# Substitutions in a minibinder against a scallop perlucin-like protein

A phenylalanine on a helix of the target, a perlucin-like protein from scallops (Pectinidae), formed a nonpolar patch beneath the second helix of a 69-residue minibinder. All structures and outcomes below were computed, and none was measured.

Target sequence: MWKYVFTIACLHNLVSVYCQTGSCRDGYTRHANSCYRFHHVELSWPESVTFCKATGSYLVRVETEAEHDFLKLKAKEMLGTYPLYSFWIGATDAVENGKWLWADILTRLVYTKWALGQPNNSPGEDCAGLYYQGGYDFGDWVCRTLLHPICEADLQVQGETVIG

Starting binder: DDYDPDKGYSDEEKRREFAKEMLELMLEQAKEFVKLRDEGGFDDPEEEAVKFIRQFREKFEEIRERYQQ

Folding the sequences together gives this model.
Amino acid sequence: MWKYVFTIACLHNLVSVYCQTGSCRDGYTRHANSCYRFHHVELSWPESVTFCKATGSYLVRVETEAEHDFLKLKAKEMLGTYPLYSFWIGATDAVENGKWLWADILTRLVYTKWALGQPNNSPGEDCAGLYYQGGYDFGDWVCRTLLHPICEADLQVQGETVIG
Amino acid sequence: DDYDPDKGYSDEEKRREFAKEMLELMLEQAKEFVKLRDEGGFDDPEEEAVKFIRQFREKFEEIRERYQQ
């Protein structure tokens, strides 16, 4: 009975938020309007970019303090289960030294929070991650360093209330 | 003028070309894996992605070495 009422409201655009409300696919944790998955696999930064993309996601973008605080909390929860990890994020300055970009959309970072003494911008340290010893503030590494990717994905729109 | 003509702008151009080649390779690998996944119907796509990606580690190092010279 009530399923037809919800479907009609969705088609009239009065509750478009309900029609666009989604969930995270299995293995992903929702925070706000995004989905995140911390991986235990060790990959280089280029491998991490490819891995997230090949699995329908992207190497995480840390775009706000609120998002950063959530990721730090999750990373610290993993510290209680040794071993200690640093994590790759989707930022690189390999295209132009000192100019950090999100690799998947090629836009400059607006929000940054570098750990003390970071980034050092030494030759070859062109990839960014959440630095364990810096409290999961940003650090830079040689891109071939093996760290753990954090993949981010958009919410999956469920079609269960839409017929056809 | 403080720049070193033997290292300055030429080194920056090499870094830019390296980054472009690496990004293109990463995109091509992701597309190739997606095609294989759709043809093969993998039981565990993430594990197969890890196996697929790891076999290219030497290729990434070869690209890096070419641009460091």

Each round altered the baseline, the best design up to that point, and was compared with it.

## 1. R64F

What R64F produced was tighter predicted binding. In binder helix 2, Arg64 had sat close to the like charge of target Arg144. Phe64 instead packed against target Pro46, Cys143 and Arg144, while binder Glu61 gained a salt bridge to Arg144. Replacing repulsion with aromatic packing probably explained the gain, and R64F entered the baseline.

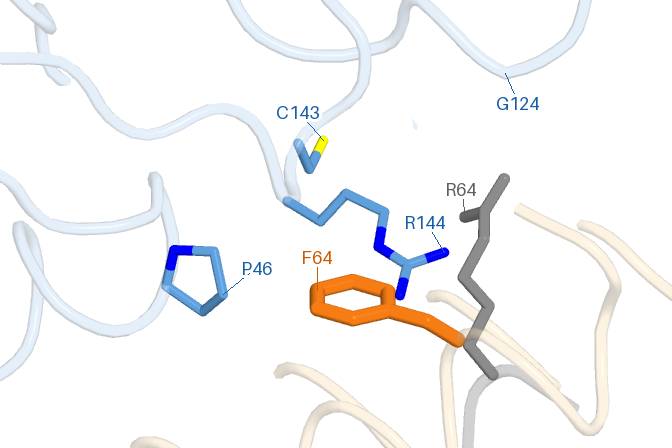
R64F near target Pro46, Cys143 and Arg144, with the old side chain gray, the new one orange and target residues blue. The close-ups each come from a single predicted structure, whose polar contacts are dashed; the text follows the consensus of the predictions, so the two can differ.

## 2. R57L

Against the target, R57L made for a far worse predicted binder. Arg57, in binder helix 2, had formed a salt bridge with target Glu47. Leucine cannot pair with a carboxylate, and the variant had no reliably modelled binding position. Arg57 was retained.

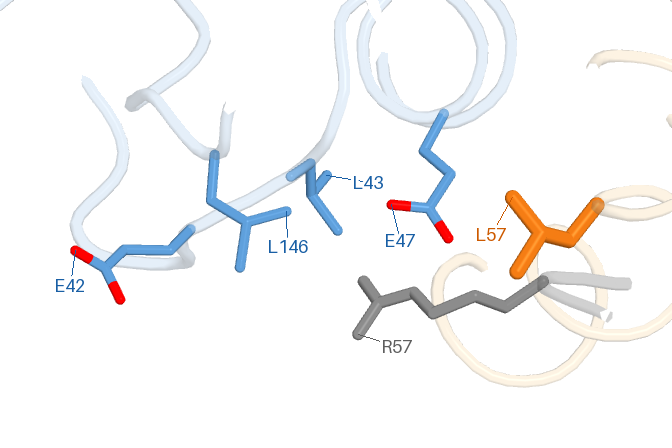
R57L near target Leu43 and Glu47.

## 3. Q68E

Following Q68E, the target was predicted to be bound about as well as by the baseline. Gln68, in the binder's terminal loop, had no stable contact, whereas Glu68 lay against target Arg144 and formed a salt bridge. An ion pair on a flexible tail may be worth little. The substitution was not kept.

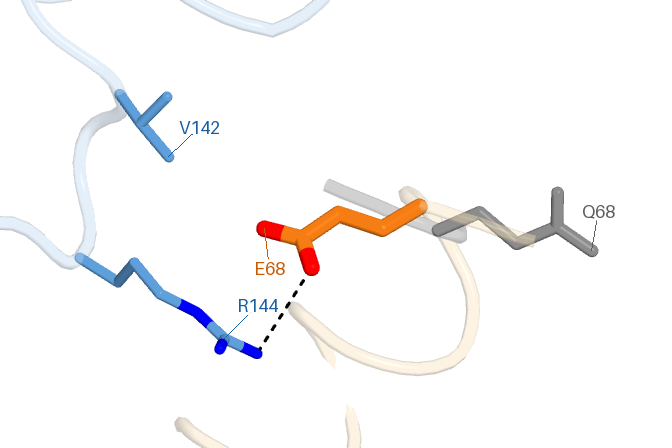
Q68E near target Val142 and Arg144.

## 4. R57V

R57V greatly hurt predicted binding and was discarded. Short, branched valine removed the binder's salt bridge from position 57 to target Glu47, and the complex could not be modelled with confidence. As with leucine, the acid had presumably lost an important partner.

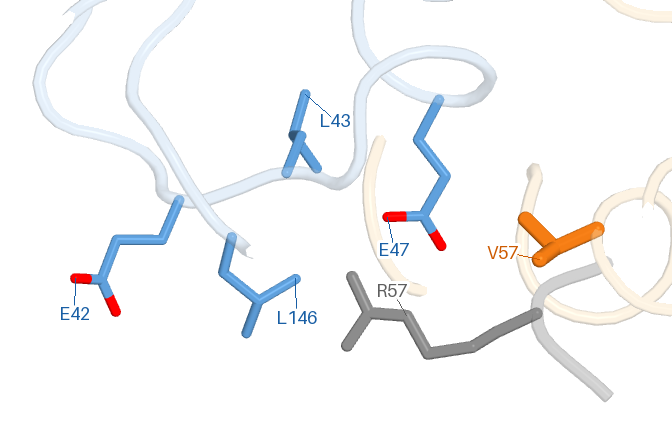
R57V near target Glu42 and Glu47.

## 5. R37A

The R37A substitution spared predicted affinity. Binder Arg37, in helix 1, had hydrogen-bonded to the backbone of target Ala54. Alanine made no lasting contact, although binder Glu46 gained packing against target Thr55. The hydrogen bond appeared dispensable here, but the baseline kept its arginine.

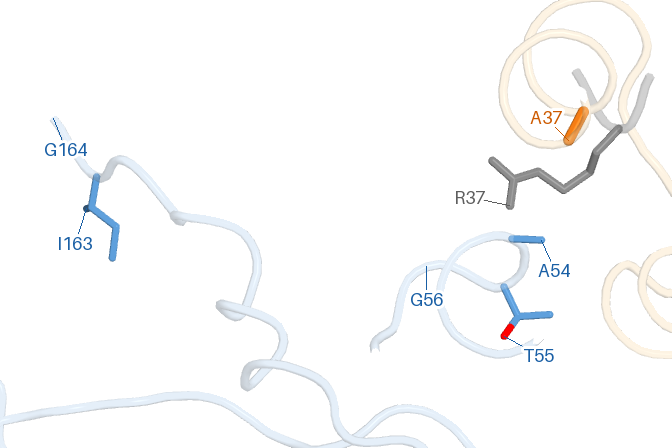
R37A near target Ala54, Thr55 and Gly56.

## 6. R57M

The R57M variant was predicted to bind far worse and was dropped. Methionine is long and flexible like arginine, yet it lacked the salt bridge to target Glu47 and again left the binder's placement uncertain. Together, the nonpolar replacements suggested that this position needed arginine's charged, hydrogen-bonding tip.

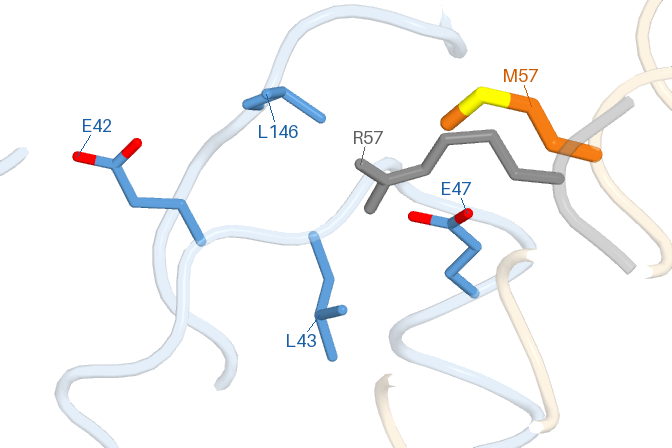
R57M near target Glu47 and Leu146.

## 7. I53N

I53N produced weaker predicted binding. Ile53, in binder helix 2, had packed against target Glu47, Thr50 and Phe51. Asparagine instead hydrogen-bonded to Thr50 and the Glu47 backbone, and binder Arg37 lost its bond to target Ala54. The new polar contacts apparently did not repay the loss of nonpolar packing, so Ile53 stayed.

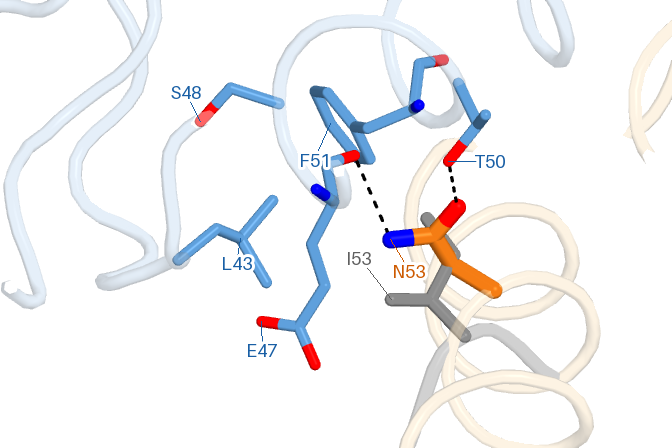
I53N near target Glu47, Thr50 and Phe51.

## 8. R37A and E46D

Together, R37A and E46D made for a worse predicted binder. Binder Ala37 again gave up the bond to target Ala54. In helix 2, Asp46 preserved glutamate's salt bridge to target Arg37 and its packing on target Phe51, while binder Phe60 gained contact with target Glu47. Since R37A alone had been neutral, the shorter acid or the combination was the likely cause, though the contacts did not show why. Neither was kept.

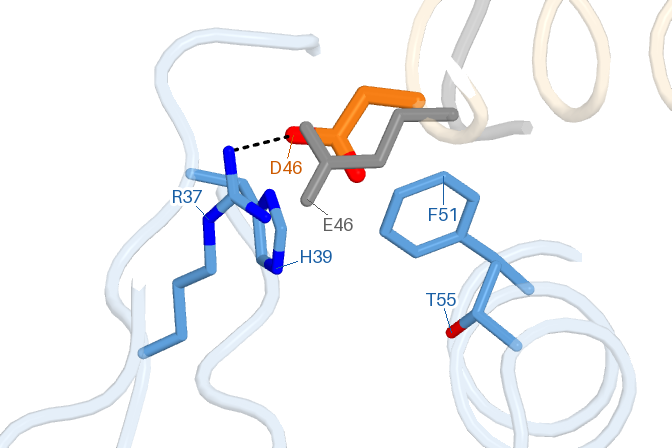
E46D near target Arg37, His39 and Phe51.

## 9. M26L

Following M26L, predicted binding fell far below the baseline. Met26, in binder helix 1, had rested on target Trp45, Pro46 and Val49; with leucine, no dependable binding arrangement emerged. Both residues are nonpolar, so the patch probably required methionine's reach and unbranched shape. Met26 remained.

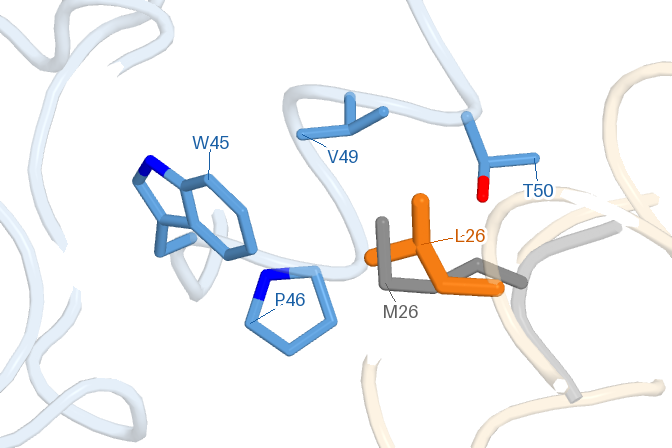
M26L near target Trp45, Pro46 and Val49.

## 10. A30V

A30V helped predicted binding and was carried forward. Both alanine and valine at this helix 1 position packed against target Lys53, but the larger valine may have covered the lysine's hydrocarbon stem better. Elsewhere, binder Phe60 gained packing on target Glu47, and binder Arg37 lost its bond to target Ala54.

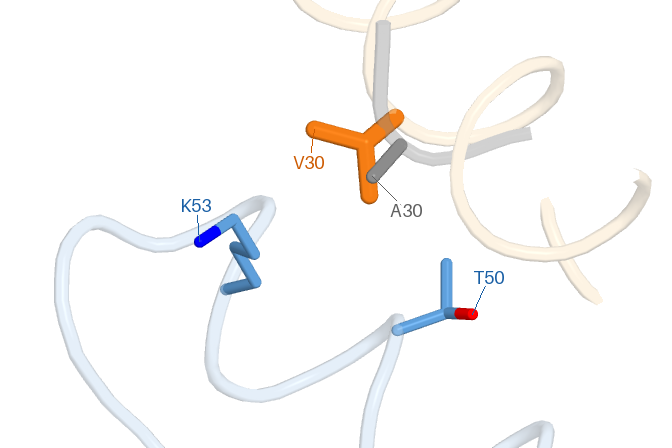
A30V near target Thr50 and Lys53.

## 11. Q69L

The Q69L substitution left predicted affinity essentially intact. The binder's last residue exchanged a backbone hydrogen bond with target Arg144 for glancing contact with target Gly124, Val142 and Arg144. Binder Gln29 also lost a hydrogen bond to target Thr50. The tail again seemed to matter little, and the baseline stood.

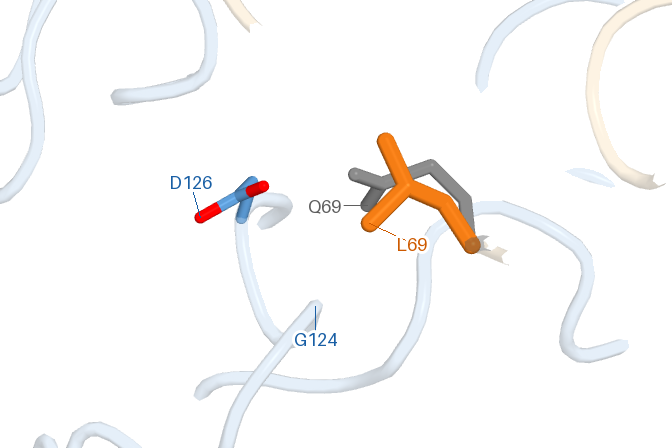
Q69L near target Gly124 and Asp126.

## 12. P45L

The P45L variant was predicted to bind better and became the baseline. Pro45, in binder helix 2, had only grazed target Thr55, whereas leucine packed against it. Binder Arg37 regained its bond to target Ala54 and binder Glu46 gained packing on target Arg37, although binder Gln29 lost its bond to target Thr50. Either the added packing or a local adjustment on removing proline could have contributed.

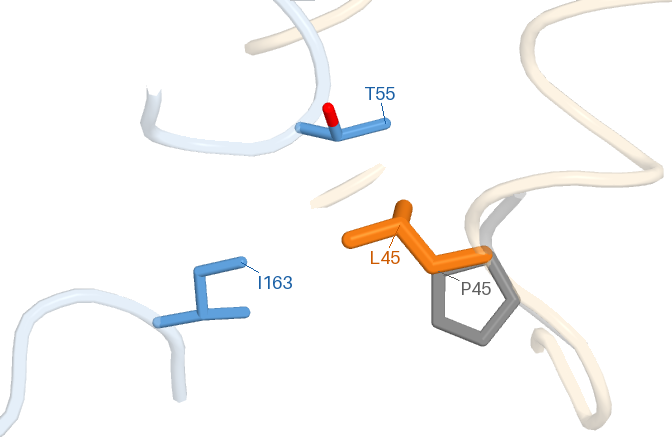
P45L near target Thr55 and Ile163.

## 13. D11E

What D11E produced was tighter predicted binding, and it was retained. Neither acid at this helix 1 position contacted the target consistently, although the distant binder Arg54 gained a hydrogen bond to the backbone of target Glu42. Glutamate generally favors helices more than aspartate does, but the contacts offered no direct explanation.

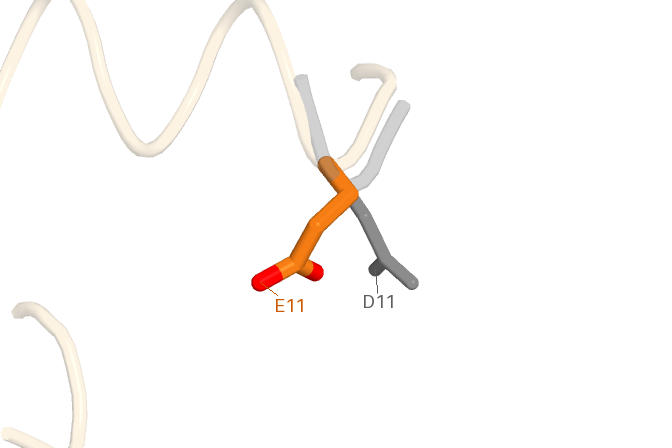
D11E, with no target residue close enough to be drawn.

## 14. A49G

A49G made for a far worse predicted binder and was rejected. The methyl group of Ala49, in binder helix 2, had packed on target Phe51, and glycine lost that contact. Binder Glu46 also lost packing on target Arg37, while binder Gln29 regained its bond to target Thr50. Glycine probably both left a gap and loosened the helix.

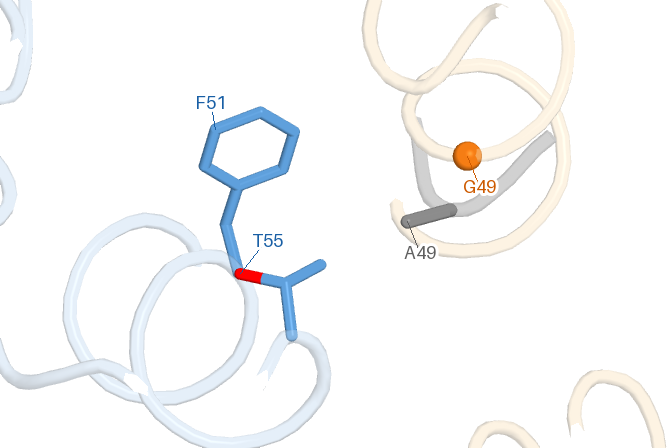
A49G near target Phe51 and Thr55.

## 15. L23F and L45V

Following L23F and L45V, the target was predicted to be bound better than by the baseline, and both were adopted. In binder helix 1, Leu23 had made no sustained contact, whereas Phe23 reached target Trp45 and Ala103. Binder Val45 only brushed target Thr55, where leucine had packed.

Binder Met22 gained packing on target Trp45 and binder Ala19 on target Ala94, while binder Arg15 traded a bond to the Ala94 backbone for a salt bridge with target Asp93. Binder Glu46 lost contact with target His39, and binder Arg54 with target Glu42. Aromatic packing around Trp45 was a plausible benefit, but neither substitution was tested alone.

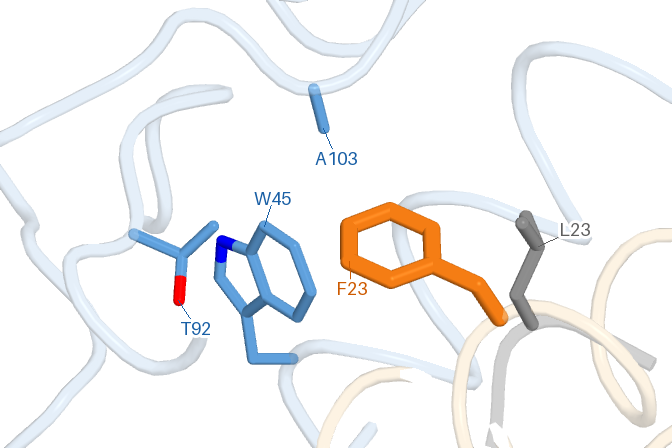
L23F near target Trp45, Thr92 and Ala103.

## 16. F33Y

F33Y greatly hurt predicted binding and was not kept. In binder helix 1, tyrosine preserved phenylalanine's packing on target Ala54 and added a hydrogen bond to its backbone. Binder Arg15, Gln29 and Glu46 gained hydrogen bonds to target Asn97, Thr50 and His39, respectively. However, Arg15 lost its salt bridge to target Asp93, binder Phe23 its packing on target Ala103, and Glu46 its packing on target Arg37. Accommodating the hydroxyl may have shifted the binder.

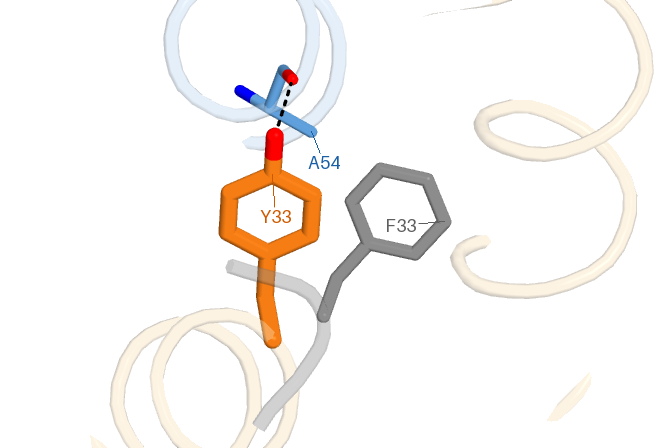
F33Y near target Ala54.

## 17. L27E and E46D

The L27E and E46D substitutions together spared predicted affinity. Position 27, in binder helix 1, had no regular target contact as either residue. Binder Asp46 kept the salt bridge to target Arg37 and the contact with target Phe51, but no longer packed on the arginine. Unlike in round 8, the shorter acid was tolerated in this combination. The baseline was unchanged.

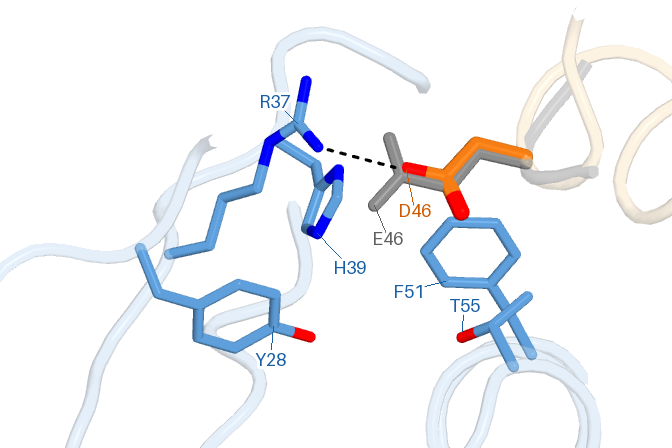
E46D near target Arg37, Phe51 and Thr55.

## 18. Q68E

On the updated baseline, the Q68E variant was again predicted to bind about equally. This time neither glutamine nor glutamate held a contact with the target, consistent with a mobile binder tail. Gln68 was retained.

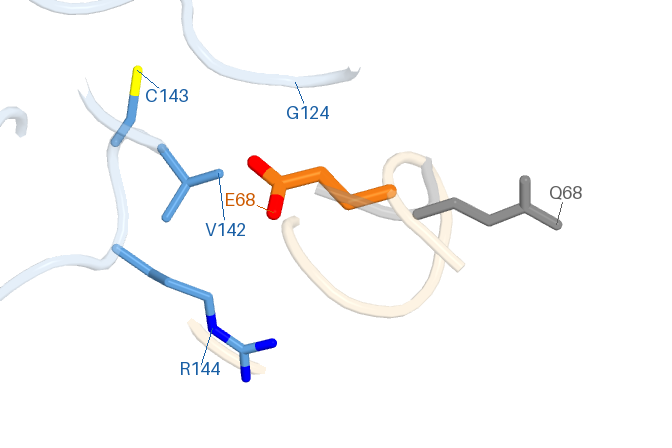
Q68E near target Cys143 and Arg144.

## 19. E46D and E47K

E46D with E47K produced essentially unaltered predicted binding. Binder Asp46 again kept the salt bridge to target Arg37 and the packing on target Phe51. Neighboring binder position 47 engaged the target as neither glutamate nor lysine, which may explain why reversing its charge was tolerated. Neither substitution was adopted.

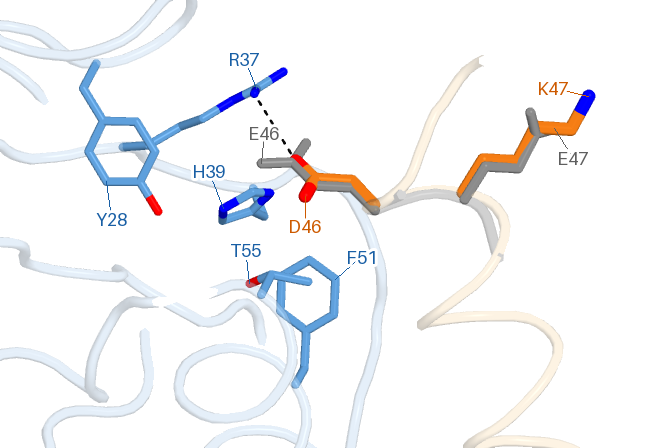
E46D and E47K near target Arg37, His39 and Phe51.

## The final design

The best design came from round 15 and differed from the start by D11E, L23F, A30V, P45V and R64F. It was predicted to bind far better than the starting binder, with a confidently modelled interface.

Final binder: DDYDPDKGYSEEEKRREFAKEMFELMLEQVKEFVKLRDEGGFDDVEEEAVKFIRQFREKFEEIFERYQQ

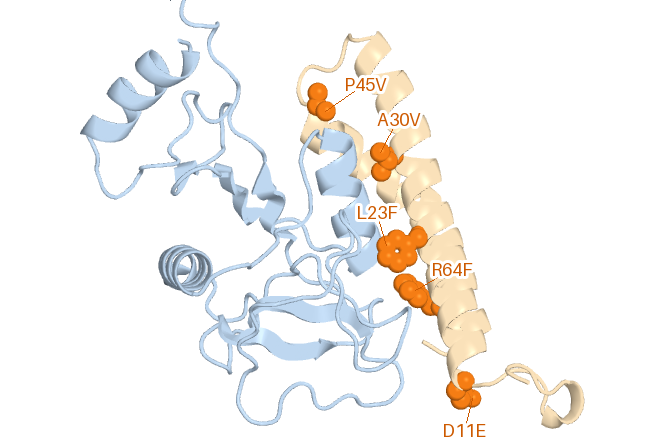
The final complex, with the target pale blue, the binder pale orange and side chains that differ from the start as orange spheres.

## What the predictions favored

The predictions favored closely fitted nonpolar side chains along the target helix from Trp45 to Thr55. Binder Met22, Phe23 and Met26 covered target Trp45, while binder Ala49, Val50 and Ile53 covered target Phe51. Binder Val30 met target Thr50 and Lys53, binder Phe33 met target Ala54, and binder Phe60 and Phe64 lay against target Pro46.

Complementary charges flanked this surface. The predictions strongly favored binder Arg57 opposite target Glu47. The model also paired binder Arg15 with target Asp93 and Asp126, binder Glu46 with target Arg37, and binder Glu61 with target Arg144.

The changes to avoid were a nonpolar residue at binder position 57, leucine at 26, glycine at 49, asparagine at 53 and tyrosine at 33, as was arginine at 64 beside target Arg144. Substitutions in the tail made little predicted difference, and added hydrogen bonds did not compensate for lost packing.